The binder covered a patch of an actinomycete phosphohistidine phosphatase made of helical surface and neighboring loops, where exposed leucines and small residues lay among charged side chains. The structures and outcomes described here were computed from models of the interface, not measured.

Target sequence: MRDRQRRLVTVRHAKSDRTAEVADHDRPLAARGRREAPSAGRWLREHEGPVDLVRCSTAVRARETGELLLPELAAAARVEHEPRLYGADIGELLALVRELPDEDRTVLLIAHNPGLEELVTLLTGTSVELKTSGIAVLSAPGGWSDADAGWASLESHVTPRPSETS

Starting binder: QRMSPEERERFLDEFARRMQEVRGRSRRERLRALYDFLDQNLPALRDFRFFRRIYRHMRSELRADQ

Predicted structure:
Amino acid sequence: MRDRQRRLVTVRHAKSDRTAEVADHDRPLAARGRREAPSAGRWLREHEGPVDLVRCSTAVRARETGELLLPELAAAARVEHEPRLYGADIGELLALVRELPDEDRTVLLIAHNPGLEELVTLLTGTSVELKTSGIAVLSAPGGWSDADAGWASLESHVTPRPSETS
Amino acid sequence: QRMSPEERERFLDEFARRMQEVRGRSRRERLRALYDFLDQNLPALRDFRFFRRIYRHMRSELRADQ
Repeated sequence: MRDRQRRLVTVRHAKSDRTAEVADHDRPLAARGRREAPSAGRWLREHEGPVDLVRCSTAVRARETGELLLPELAAAARVEHEPRLYGADIGELLALVRELPDEDRTVLLIAHNPGLEELVTLLTGTSVELKTSGIAVLSAPGGWSDADAGWASLESHVTPRPSETS
Repeated sequence: QRMSPEERERFLDEFARRMQEVRGRSRRERLRALYDFLDQNLPALRDFRFFRRIYRHMRSELRADQ
């Protein structure tokens, strides 16, 4: 009963509306982003399974991504909105990962580039391009407090999208 | 002087290989090994903002752990 494996799932928020006349933090999803975000949730249901905790940036585009993604998951997850994820650099992201509760084995972060891409590359050594609604799934043999360079392996990197039929 | 595309690819491949080699070691051991690799390859850091950032991060973590 001592399975210490941790899974970190990262999702870059869906496509935002750059024409909105609001502060950056409050910029909402574009129509395309609203169509695409549920596909990330369906992919996670089908390929990852249950998520214990979702940590989501407070930016409107991230919260809206979560609102569209979460209903698609295999089971309800505990959701925490985290202001520190908004515009987080790599050091801030590492601190947030290291603080994660030991009992949460699979954690989903919904956040922003470039920090997310840099975090994935640092933790796994594999460079990824994380597009909007894109997902990277990492697995680590050690606990959250051990997170830093070389901590994890990259298990999946995908950009789920709705049906491509024209 | 900037690296050629081939030189950049080799550096990235070597870094990825080093990351694989340290997996399973303690955090401090991983940081020391990877920091030493980057410190021995400082000219490459001019071509990669990411590696400049993680070089500074690793240095800071190693100093804070003292």

All mutations were in the three-helix binder; residues numbered 90 and above belong to the target.

The first round combined M19->T, R27->W, F50->L and M58->V. M19, on helix 1, lay against the target's L122, G125, A149 and G150. R27, on helix 2, hydrogen-bonded to the D146 backbone and formed a salt bridge with D148. On helix 3, F50 covered E118, T121 and L122, while M58 grazed L122 and A149. The variant ranked far lower than the start. It could not be placed reliably, and no single mutation could be blamed.

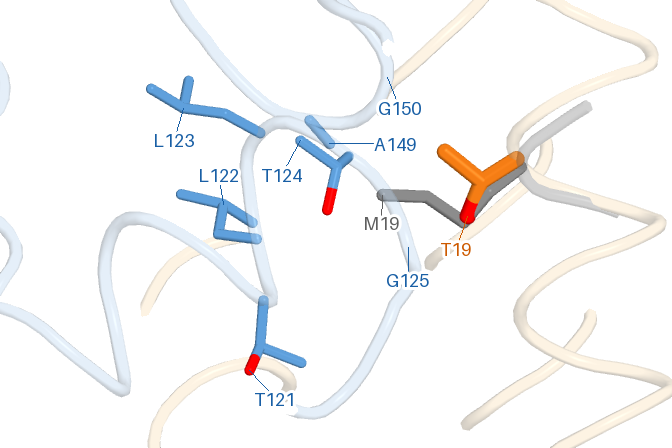
M19->T near target L122, G125 and A149, with the old side chain gray, the new one orange and target residues blue. Dashes in these pictures mark polar contacts in a single prediction; some don't hold up in repeat predictions, and the text doesn't count them.

Round 2 tried R23->E, R30->E, L34->V and F50->L. The loop residue R23 hydrogen-bonded to the backbone of target T124, G150 and A152. R30, on helix 2, bonded to the D146 and A149 backbone and paired with D146's charge. L34 rested on A149, and F50 on E118, T121 and L122. The set was computed to be strongly unfavorable, leaving no dependable model. Glutamate cannot donate arginine's hydrogen bonds and may have been repelled by the aspartates, though neither charge reversal was tested alone.

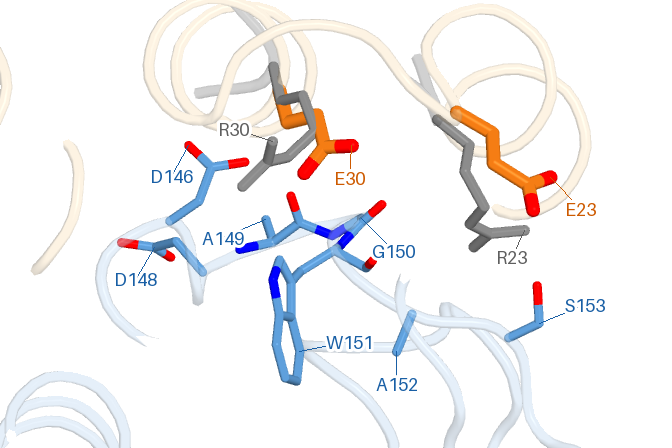
R30->E and R23->E, overlaid on the earlier pose, near target D146, G150 and A152.

Round 3 made only R27->N, replacing the arginine that lay along target R98, D146 and D148. This was predicted to weaken binding greatly, and the binder's position became uncertain. Short, neutral asparagine probably lacked the reach and charge to engage the aspartates.

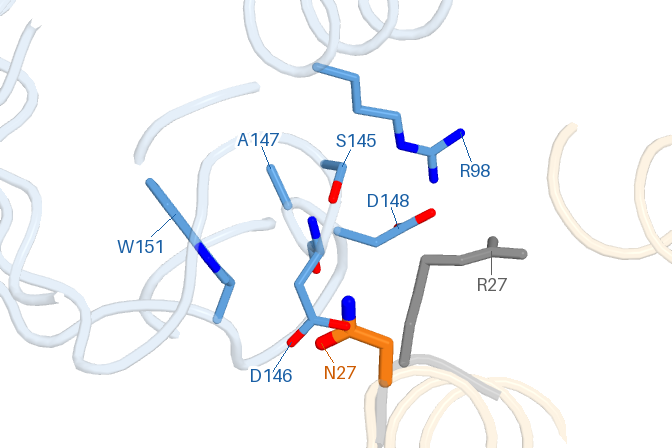
R27->N, overlaid on the earlier pose, near target R98, D146 and D148.

Next came M19->R, R23->E, R25->K and L31->I. M19 sat against target L122 and nearby small residues, R23 bonded to loop backbone, R25 brushed D146, and L31 leaned on D148. The result ranked far lower, with no trustworthy complex. Charge at a nonpolar contact or the loss of R23's bonds could have contributed.

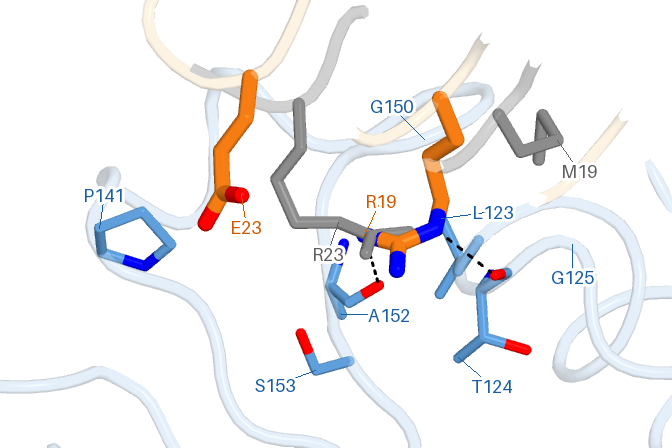
M19->R and R23->E beside target T124, G125, G150 and A152.

In round 5, R23->A removed the side chain that bonded to the backbone of target T124, G150 and A152. It was computed to be unfavorable. Alanine only grazed G150, so the missing hydrogen bonds were a likely cause.

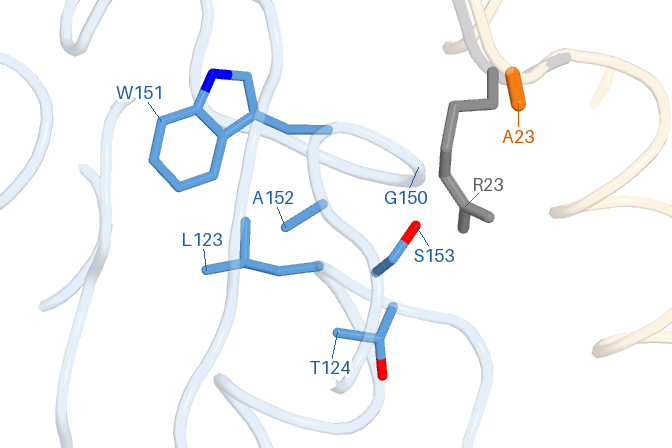
R23->A with target T124, G150 and A152.

F50->M followed, at the ring covering target E118, T121 and L122. The variant ranked higher and became the incumbent. Methionine kept E118 and T121, binder F51 and I54 gained contact with T121, and R53 settled against E118. Meanwhile M19 left L122, and R27 lost its bonds to D146 and D148. The flexible side chain may have let helix 3 seat more closely.

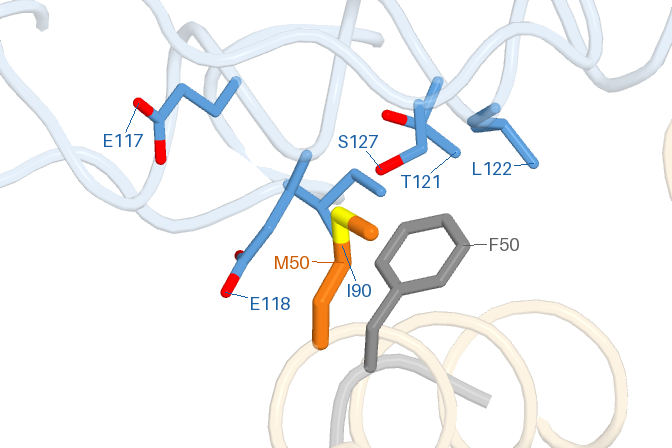
F50->M against target E118, T121 and L122.

Round 7 applied E61->W to the new incumbent, where this helix 3 glutamate formed a salt bridge with target R98 and sat near the like-charged D148. Binding was predicted to weaken sharply, and no convincing arrangement emerged. Tryptophan's bulk, the lost charge pair or both may have been responsible.

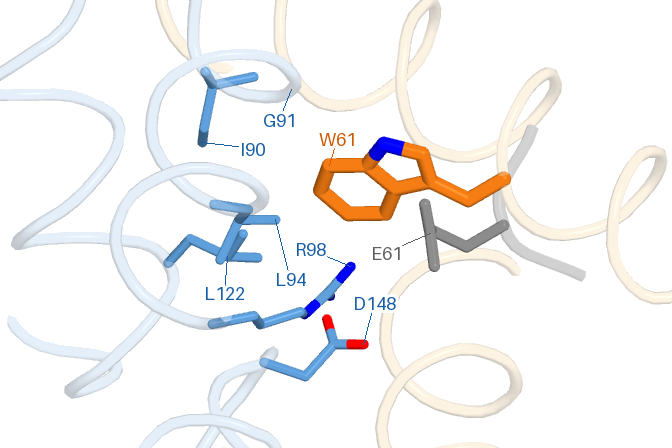
E61->W near target L94, R98 and D148.

Round 8 tested F15->Q, whose original ring on helix 1 lay over target G125. The design ranked much lower and could not be positioned with confidence. Glycine leaves backbone exposed for a flat ring to cover, and polar glutamine presumably did this poorly or supported the binder's own fold less well.

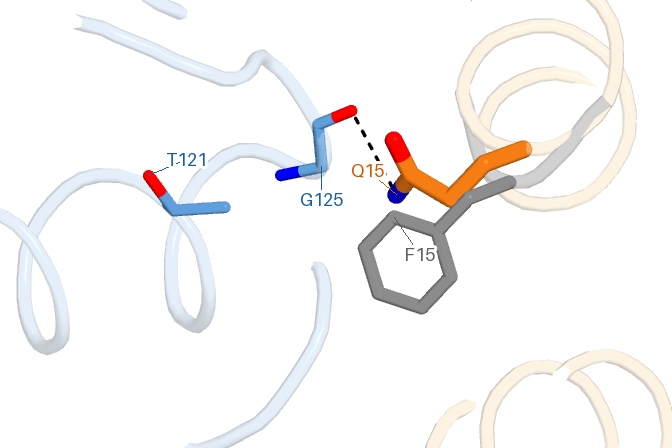
F15->Q beside target T121 and G125.

R23->L, in round 9, again replaced the arginine bonded to the target's loop backbone. The mutation was computed to be unfavorable. Leucine touched P141 and A152, and binder R27 and R30 regained salt bridges, while H57 left I90. As with alanine, nonpolar contact apparently could not replace the hydrogen bonds.

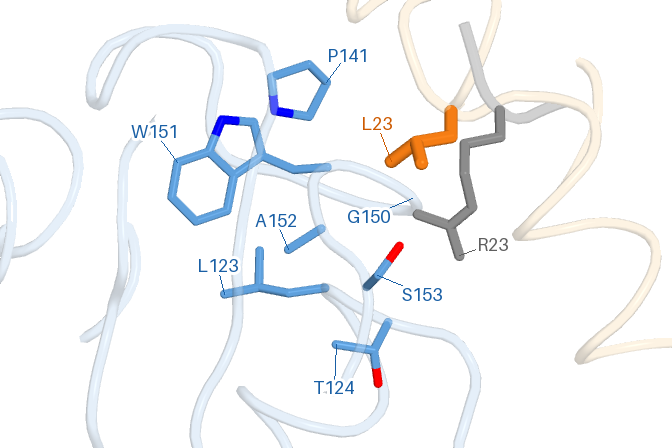
R23->L among target T124, P141, G150 and A152.

Round 10 tried R27->W alone. By then the arginine lay against target D148, near the positive R98, without a salt bridge. The variant ranked far lower and had no reliable placement. Since both a small and a large neutral residue fared badly, positive charge near the aspartates probably mattered.

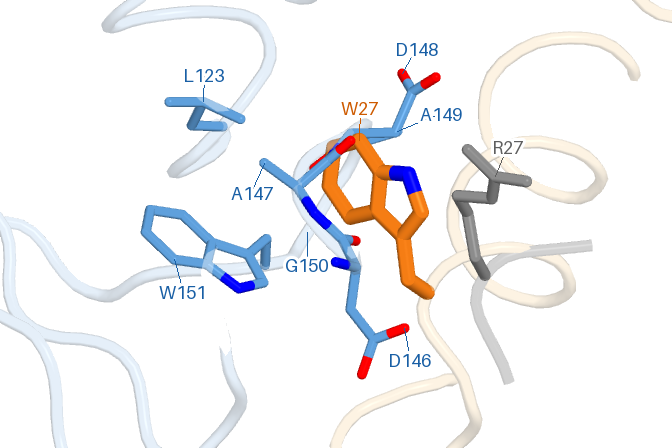
R27->W, overlaid on the earlier pose, near target D146 and D148.

In round 11, L12->F changed a helix 1 leucine that just reached target S127. It was predicted to weaken binding. The ring pressed on S127, but binder F51 and I54 lost T121, suggesting that its rigid bulk shifted the binder.

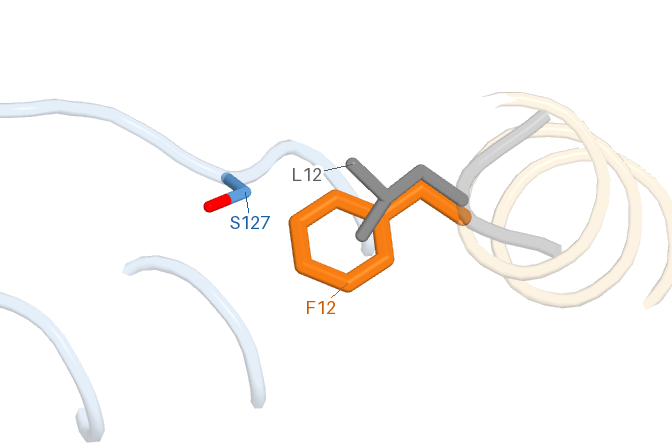
L12->F next to target S127.

L12->R then replaced the same leucine at the edge of S127. This was predicted to strengthen binding and was carried forward. Arginine also lay against S127, and binder R27 recovered its salt bridge with D148. A flexible, polar side chain may have suited this rim better than a ring.

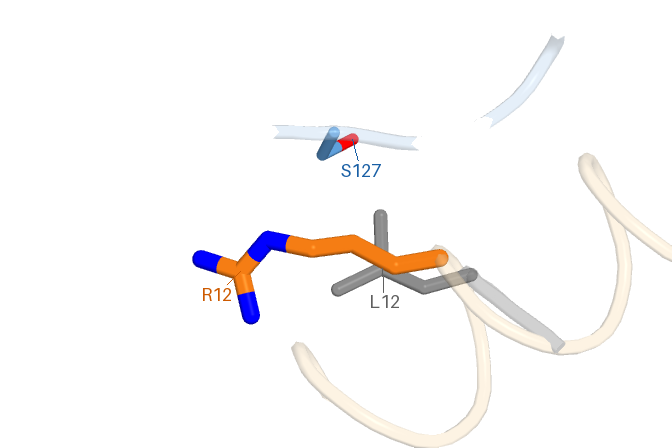
L12->R next to target S127.

Round 13 made R30->W, where arginine bonded to the target's A149 backbone and rested on G150. The change was computed to be highly unfavorable, and the modelled complex was unreliable. A rigid indole probably could not follow arginine's path to the backbone, and it offered the acidic loop no charge.

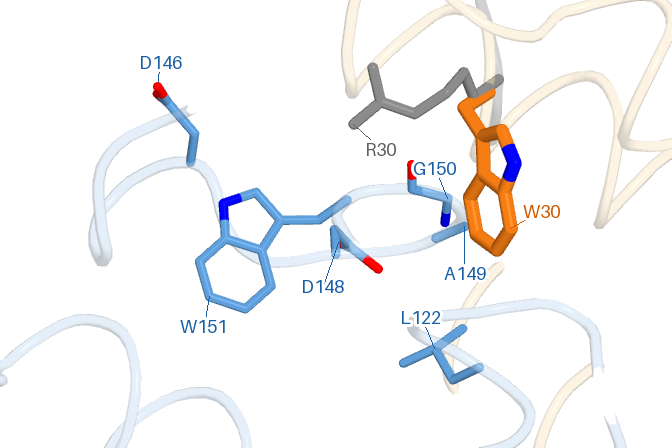
R30->W, overlaid on the earlier pose, near target D146, A149 and G150.

Round 14 combined M19->A, L31->I, I54->F and H57->Y. M19 touched target T124, G125, A149 and G150, and L31 touched D148. On helix 3, I54 met T121 and L122, while H57 met I90 and L122 and hydrogen-bonded to D148. The variant ranked higher and took over as the incumbent. Tyrosine kept those contacts and added G91 and L94, phenylalanine extended to E118, isoleucine stayed on D148, and alanine made only light contact. Binder R30 regained its bonds to D146, although E61 lost its salt bridge with R98. The larger rings plausibly covered the nonpolar patch better, but no mutation was isolated.

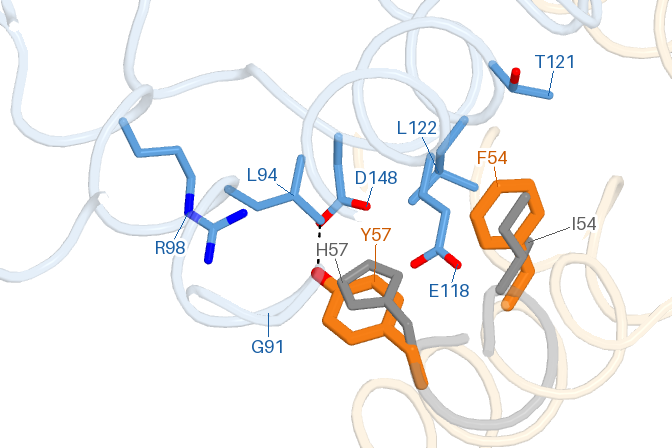
H57->Y and I54->F over target G91, L94, E118, T121 and L122.

Round 15 brought A19->Y, M50->R, F54->H and M58->I. A19 skimmed target T124, G125 and G150, M50 and F54 shared E118 and T121, F54 also covered L122, and M58 grazed A149. The combination was predicted to weaken binding severely and gave no credible pose. Crowding at position 19 or added polarity on helix 3 could explain it.

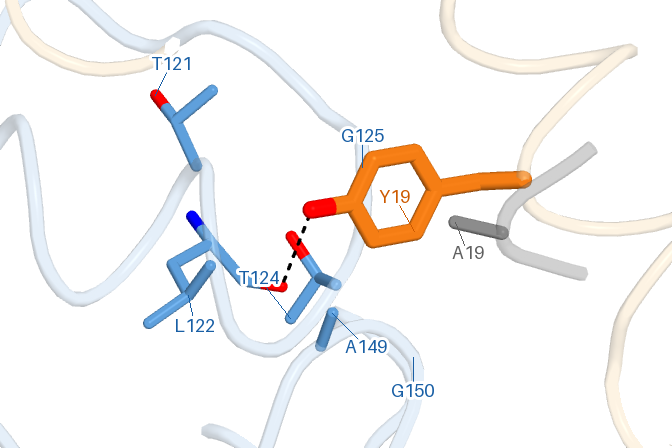
A19->Y near target T124, G125 and G150.

In round 16, L34->Q altered the helix 2 leucine resting on target A149. The ranking was essentially unchanged, and the incumbent stayed. Glutamine touched A149 only lightly while binder F54 gained I90, so close packing at position 34 seemed dispensable.

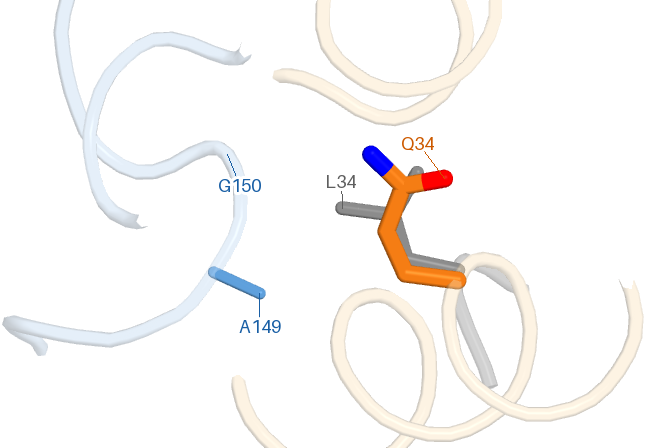
L34->Q beside target A149 and G150.

The best design was that of round 14, carrying L12->R, M19->A, L31->I, F50->M, I54->F and H57->Y. It ranked far higher than the start, with a confidently predicted interface.

Final binder: QRMSPEERERFRDEFARRAQEVRGRSRRERIRALYDFLDQNLPALRDFRMFRRFYRYMRSELRADQ

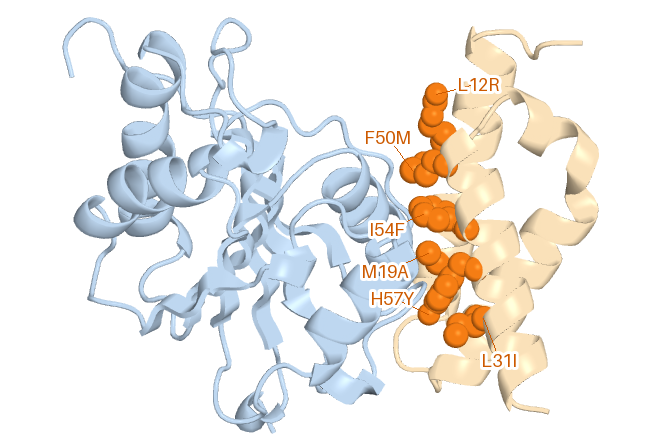
The final complex, with the target pale blue, the binder pale orange and side chains differing from the start as orange spheres.

Against this target, the predictions favored arginines at binder positions 27 and 30, facing the acidic D146–D148 loop. They also favored arginine at 23 over alanine or leucine, although in the final model it lay on W151 and A152 without its earlier hydrogen bonds. On helix 3 they favored flexible methionine at 50 and, as part of a combination, aromatic rings at 54 and 57 over the patch around L122, with tyrosine bonding to D148. R53's pairing with E118 persisted but was never tested. On helix 1, phenylalanine at 15 suited G125 and arginine at 12 suited S127, while position 34 on helix 2 tolerated glutamine. The models argued against neutral replacements for the loop-facing arginines, glutamine at 15, and bulky rings at 12 or 61.